# Minibinder design review: a Streptomyces Knr4/Smi1-like protein

The target is a Knr4/Smi1-like domain-containing protein from Streptomyces.

Target sequence: MTDWTVELTRMSAAKQLLRENDTESLWRHEAPRTPATPERLQAVERSIGRTLDSDYASFLLQADGWPAILQDIDLFGTGELLGSQVFSEARELMETLEPEVLETSNITPESALPIGASRTGIDMFLMPQAASGNPAPVIWIAGYEVERYRTFSDFFRGMIDHNLEEVNDLRT

Starting binder: MTKDQVERKVRREAAREARKLAKILAKELESGEVTPEEAKEKLRELAEKFRDKLAEVDEEYNQ

All structures and binding changes here come from a model's prediction of each variant's interface, not from measurement.

## Alanine 14 to glutamate, arginine 16 to methionine, lysine 23 to arginine, lysine 27 to glutamine

The starting binder is the first reference. On its first helix, Ala14 and Arg16 graze target Tyr144 and Asp169, respectively. Lys23 lies against target Leu26 and Trp27 and salt-bridges Glu166, while Lys27 meets Leu26 and pairs with Glu24.

Together, the edits are expected to hurt badly. The mutant cannot be placed reliably, leaving the cause open.

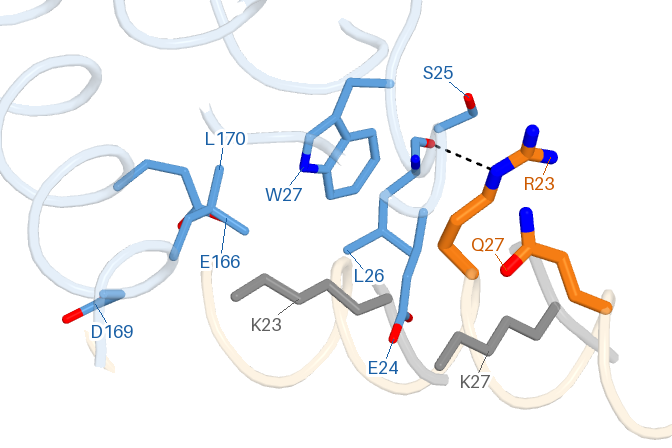
Lysine 23 to arginine and lysine 27 to glutamine near target Glu24, Leu26 and Glu166, with old side chains gray, new ones orange and target residues blue. The close-ups each come from a single predicted structure, whose polar contacts are dashed; the text counts only contacts that most of the models share.

## Alanine 14 to valine, lysine 40 to methionine

Binder Ala14 brushes target Tyr144, and Lys40, on the second helix, rests on target Gly121 and Ile122. This pair is expected to hurt severely. No dependable complex emerges, and either edit could be responsible.

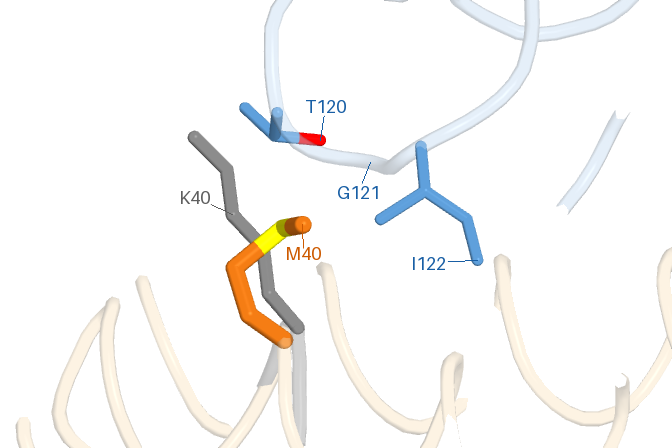
Lysine 40 to methionine, overlaid on the reference pose by target Gly121 and Ile122.

## Lysine 23 to arginine

Binder Lys23 spans target Leu26, Trp27 and Glu166. Alone, this edit is expected to help greatly, and the mutant becomes the reference.

Arg23 keeps those partners, adds a salt bridge to target Asp169 and lies against both acids. Its broad guanidinium group probably serves two carboxylates better than lysine's single amine. The first mutant's loss therefore seems to involve its other edits.

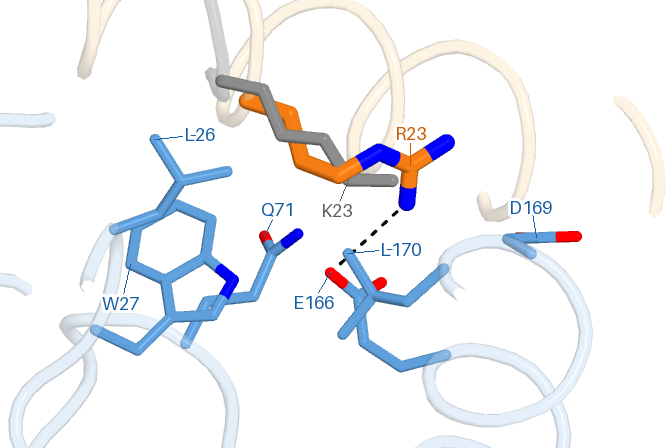
Lysine 23 to arginine beside target Trp27, Glu166 and Asp169.

## Arginine 12 to glutamate, arginine 23 to valine

Arg12, on the binder's first helix, has no steady partner, whereas Arg23 bridges target Glu166 and Asp169. Replacing both is expected to hurt sharply. The binding position becomes uncertain, plausibly because valine cannot form those bridges and glutamate adds negative charge near an acidic surface.

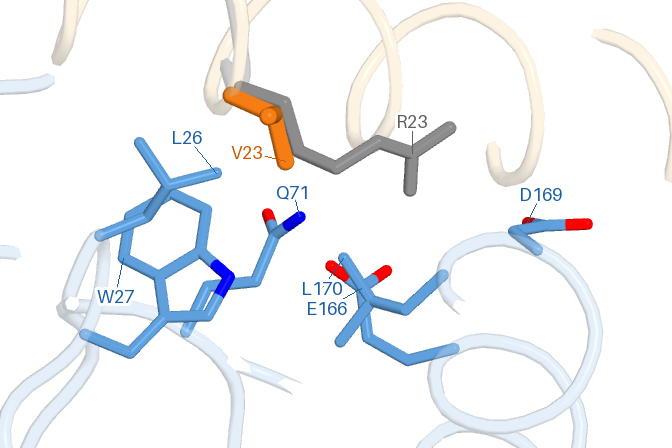
Arginine 23 to valine, overlaid on the reference pose by target Glu166 and Asp169.

## Arginine 11 to threonine, arginine 12 to valine, alanine 15 to methionine, arginine 19 to tyrosine

Along the binder's first helix, Arg11 hydrogen-bonds to the backbone of target Glu145, Arg12 is unpartnered, and Ala15 skims target Val146 and His162. Binder Arg19 engages target Gln71 and salt-bridges Glu165, Glu166 and Asp169.

The set is expected to hurt greatly, with no trustworthy placement. Losing three positive charges or crowding position 15 could explain it.

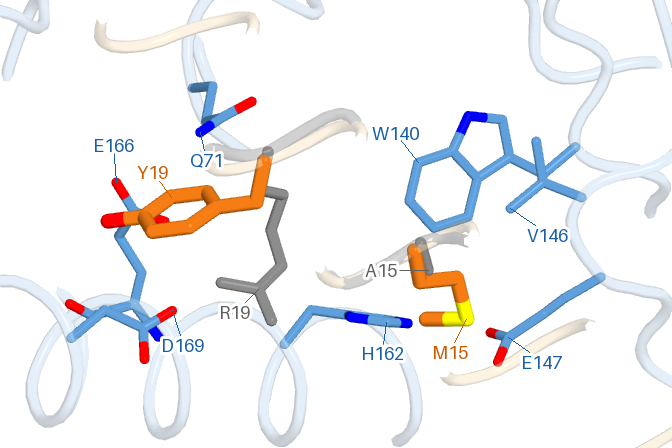
Arginine 19 to tyrosine and alanine 15 to methionine, overlaid on the reference pose near target Gln71 and His162.

## Alanine 14 to arginine

In the reference, binder Ala14 sits against target Tyr144. This single edit is expected to hurt badly.

Arg14 gains a salt bridge to target Asp123, but binder Arg19 loses its hold on Gln71 and its bridge to Glu166. The long side chain probably shifts the helix, costing more than the new pair returns.

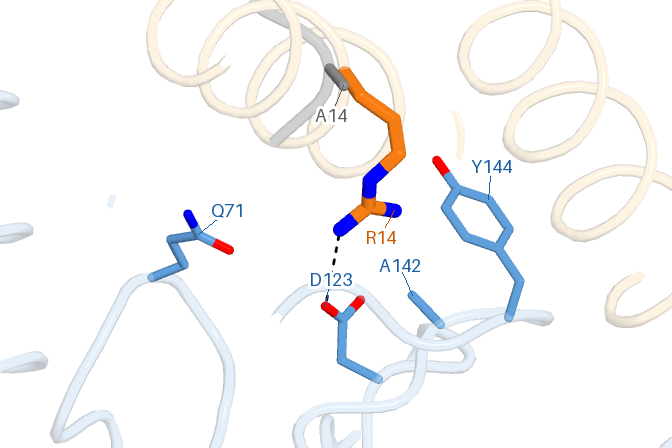
Alanine 14 to arginine near target Asp123 and Tyr144, with the old binder laid onto the new pose.

## Arginine 16 to glutamine, leucine 43 to phenylalanine

Binder Arg16 just reaches target Glu165, while second-helix Leu43 covers target Gly121 and Ile122. The edits are expected to hurt considerably. The model settles on no clear arrangement, so ring bulk and lost charge both remain suspects.

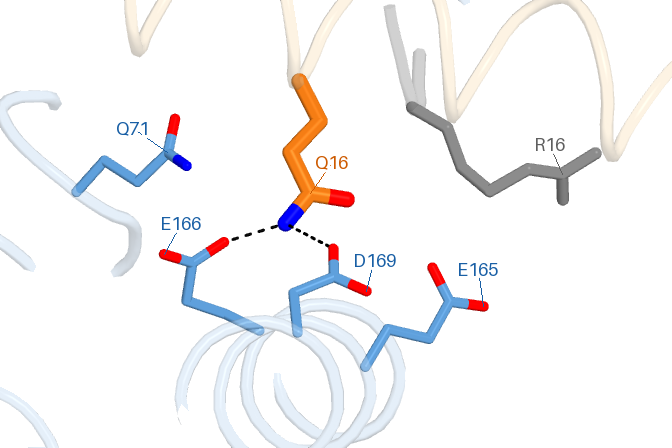
Arginine 16 to glutamine near target Glu165 and Asp169.

## Leucine 43 to histidine

Binder Leu43 lies on the target loop at Gly121 and Ile122. Histidine is expected to help, and joins the reference.

His43 touches the same residues. Elsewhere, binder Ala22, Ala26 and Leu29 gain contact with target Trp27, Leu26 and Thr120, respectively, while Ala47 leaves target Gly143. A compact polar ring may suit the loop's backbone and let the helices settle differently.

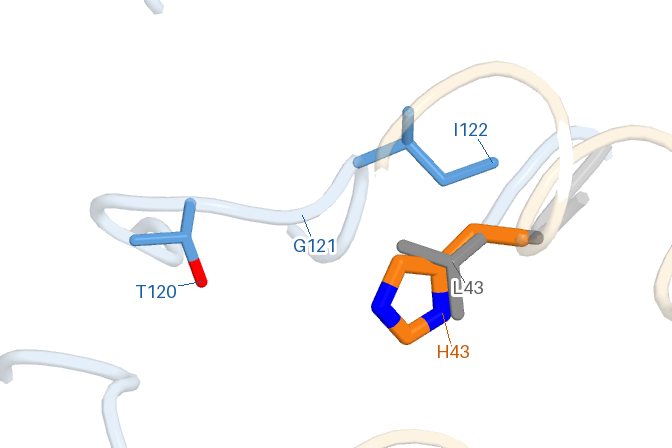
Leucine 43 to histidine beside target Gly121 and Ile122.

## Arginine 11 to tyrosine, arginine 16 to phenylalanine, phenylalanine 50 to leucine, arginine 51 to methionine

Binder Arg11 bonds to target Glu145's backbone, and Arg16 grazes target Glu165. On the second helix, Phe50 and Arg51 lean on target Tyr144, with Arg51 also bridging Glu98 and Glu100.

These edits are expected to hurt heavily, and the docking becomes unreliable. Removing three arginines plausibly weakens attraction to the target's acids.

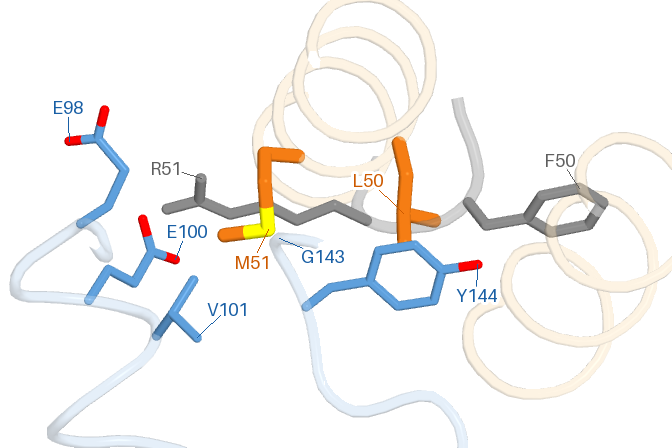
Arginine 51 to methionine and phenylalanine 50 to leucine near target Glu98 and Tyr144.

## Alanine 39 to isoleucine, lysine 40 to valine

On the binder's second helix, Ala39 brushes target Thr120, and Lys40 runs along target Thr120, Gly121 and Ile122. Changing both is expected to hurt greatly. No convincing complex results, perhaps because adjacent beta-branched residues strain the helix or crowd the loop.

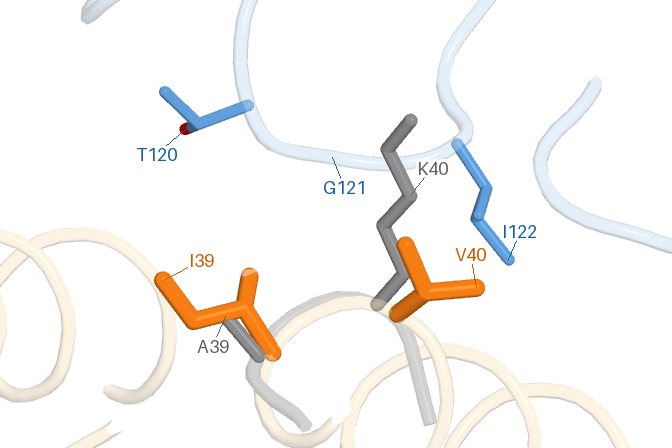
Lysine 40 to valine and alanine 39 to isoleucine, overlaid on the reference pose by target Thr120 and Ile122.

## Alanine 15 to phenylalanine, arginine 23 to tyrosine, leucine 29 to threonine, histidine 43 to leucine

Binder Ala15, Leu29 and His43 meet target Trp140, Thr120 and Gly121–Ile122, respectively, while Arg23 holds its two acids. The combination is expected to hurt severely. Its placement is unresolved, but giving up both earlier gains probably contributes.

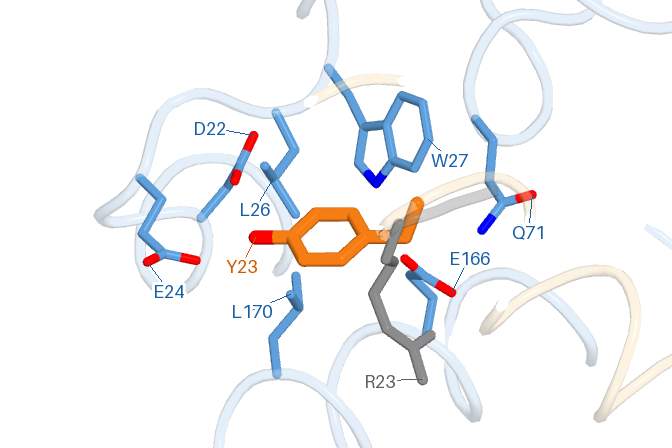
Arginine 23 to tyrosine, overlaid on the reference pose by target Trp27 and Glu166.

## Arginine 12 to serine, alanine 14 to tyrosine, arginine 23 to asparagine, histidine 43 to glutamate

Binder Arg12 and Ala14 lightly touch target Glu147 and Tyr144, respectively. Arg23 bridges target Glu166 and Asp169, and His43 covers target Gly121 and Ile122.

These edits are expected to hurt badly, leaving no credible fit. Bulk at position 14 and lost charge at 23 are likely contributors.

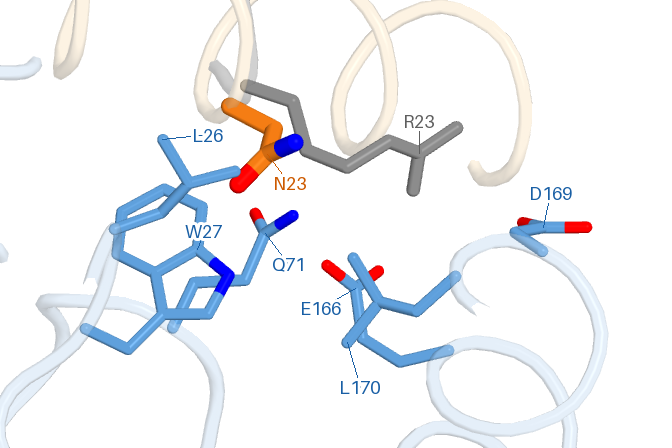
Arginine 23 to asparagine, overlaid on the reference pose by target Glu166 and Asp169.

## Lysine 9 to alanine, alanine 22 to leucine, lysine 27 to arginine, histidine 43 to leucine

On the binder's first helix, Lys9 has no lasting partner, Ala22 abuts target Trp27, and Lys27 meets target Glu24 and Leu26. His43 rests on target Gly121 and Ile122.

The set is expected to hurt sharply. The geometry is uncertain, though Leu22 may crowd Trp27, and Leu43 undoes an earlier gain.

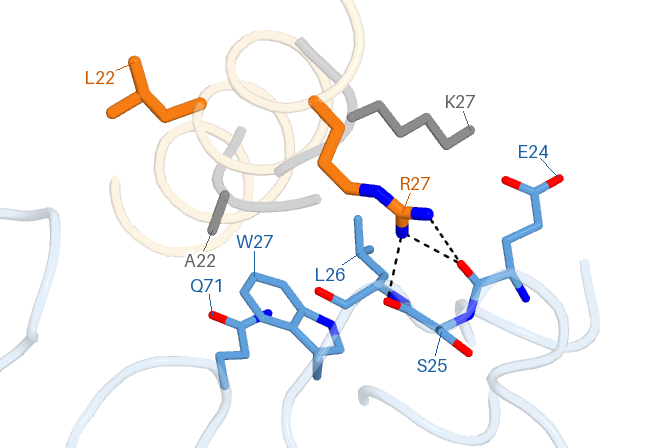
Lysine 27 to arginine and alanine 22 to leucine near target Glu24 and Trp27.

## Lysine 27 to arginine, arginine 51 to lysine

Binder Lys27 pairs with target Glu24 beside Leu26, and Arg51 with target Glu98 and Glu100 beside Tyr144. The exchange is expected to help, and both edits enter the reference.

Arg27 keeps its contacts and now also lies along Glu24, while Lys51 loses only Glu100. Binder Arg12 gains bridges to target Glu147 and Glu165, which may outweigh binder Glu48 approaching the like-charged target Glu98. Neither edit can be credited alone.

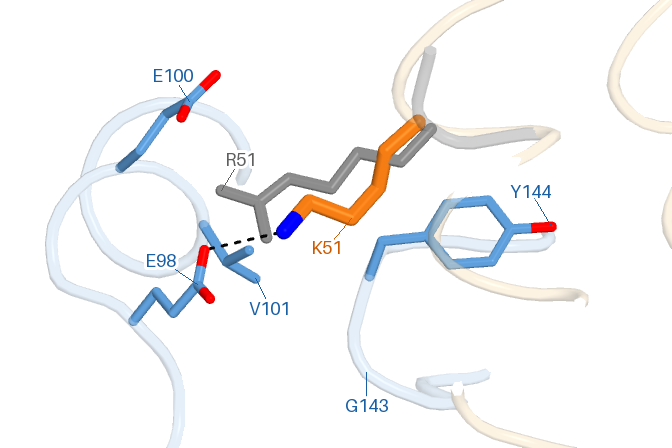
Arginine 51 to lysine near target Glu98, Glu100 and Tyr144.

## Glutamate 30 to glutamine, arginine 44 to methionine

Binder Glu30, on the first helix, lacks a steady contact, and Arg44, on the second, skims target Ile122. Predicted binding is essentially unchanged, so the reference stays.

Gln30 hydrogen-bonds to target Ser25's backbone and Met44 settles on Ile122. These added contacts do not explain the flat result.

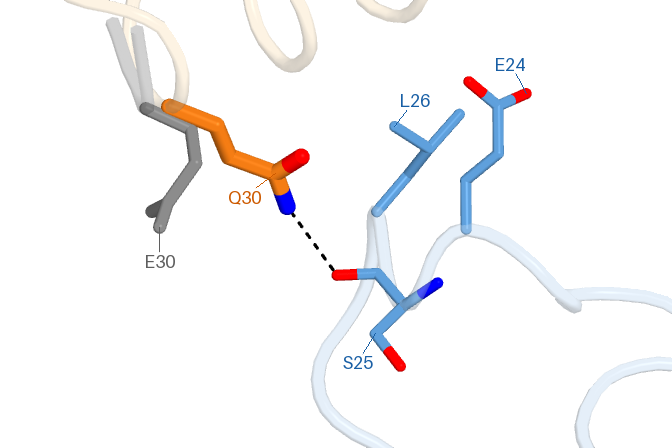
Glutamate 30 to glutamine beside target Ser25.

## Alanine 14 to glycine, alanine 18 to glycine, lysine 40 to arginine, phenylalanine 50 to methionine

The binder's first-helix Ala14 and Ala18 graze target Tyr144 and Gln71, respectively. Lys40 lines target Thr120 through Ile122, and Phe50 meets target Tyr144. Together, the edits are expected to help, and all are carried forward.

The glycines and Met50 keep the same neighbors, Arg40 loses Thr120, and binder Ala47 regains target Gly143. Smaller residues may allow closer seating, but the contacts offer little explanation.

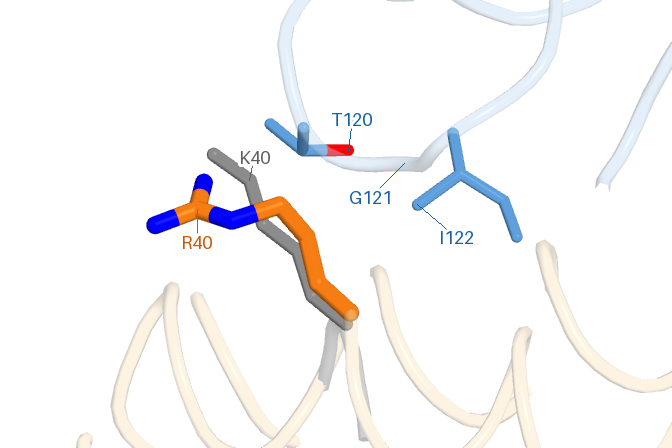
Lysine 40 to arginine beside target Gly121 and Ile122.

## Arginine 12 to glutamine, arginine 19 to alanine, glutamate 48 to asparagine, glutamate 60 to alanine

Binder Arg12 engages target Glu147, His162 and Glu165, while Arg19 holds target Gln71, Glu165, Glu166 and Asp169. On the second helix, Glu48 sits near target Glu98 and Glu60 is unpartnered.

The edits are expected to make little difference, and are not kept. The bridges from positions 12 and 19 vanish, binder Ala15 leaves target Trp140, and Ala22 reaches target Gln71. Removing two glutamates may compensate by preserving net charge and easing repulsion at Glu98.

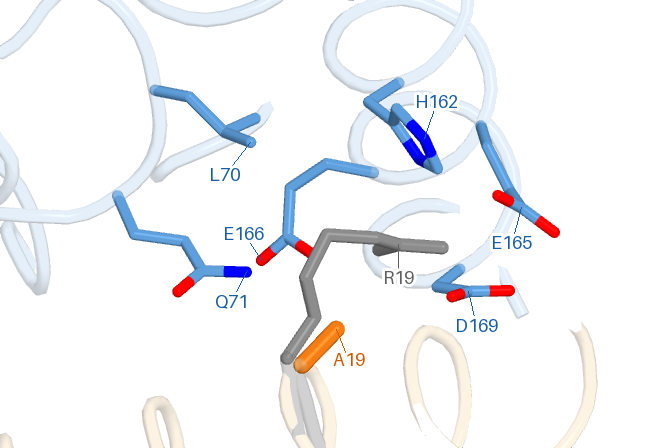
Arginine 19 to alanine near target Gln71 and Glu166.

## The final design and what the target favors

The best design is the sixteenth mutant, predicted to bind far better than the start. It carries Gly14, Gly18, Arg23, Arg27, Arg40, His43, Met50 and Lys51.

Final binder: MTKDQVERKVRREGAREGRKLARILARELESGEVTPEEAREKHRELAEKMKDKLAEVDEEYNQ

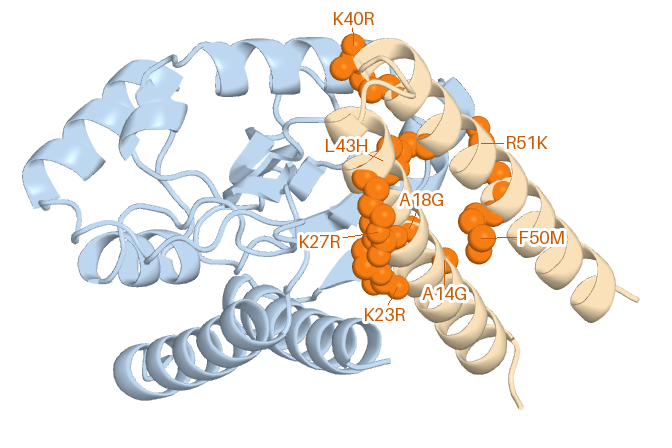
The final complex, with target pale blue, binder pale orange and side chains that differ from the start as orange spheres.

The predictions favor a positively charged first helix, above all arginine at binder position 23, spanning target Leu26, Trp27, Glu166 and Asp169. Binder Arg27 pairs with target Glu24, and Arg11 bonds to target Glu145's backbone. Arg12 and Arg19 look well connected but appear replaceable, at least when two binder acids go with them.

Between these long side chains, the predictions favor small ones: alanine or glycine at 14 and 18, and alanine at 15 and 22, although among these only position 14 is edited alone.

On the second helix, they favor histidine at 43 and a long basic residue at 40 against target Gly121 and Ile122. Target Tyr144 is covered by binder Ala47, Leu54, a hydrophobic residue at 50 and a basic one at 51 that also reaches target Glu98.

They argue against enlarging position 14 and, less directly, against replacing Arg23, placing beta-branched residues at 39 and 40, or stripping several positive charges without compensation. A new salt bridge is no assurance of better predicted binding if other contacts give way.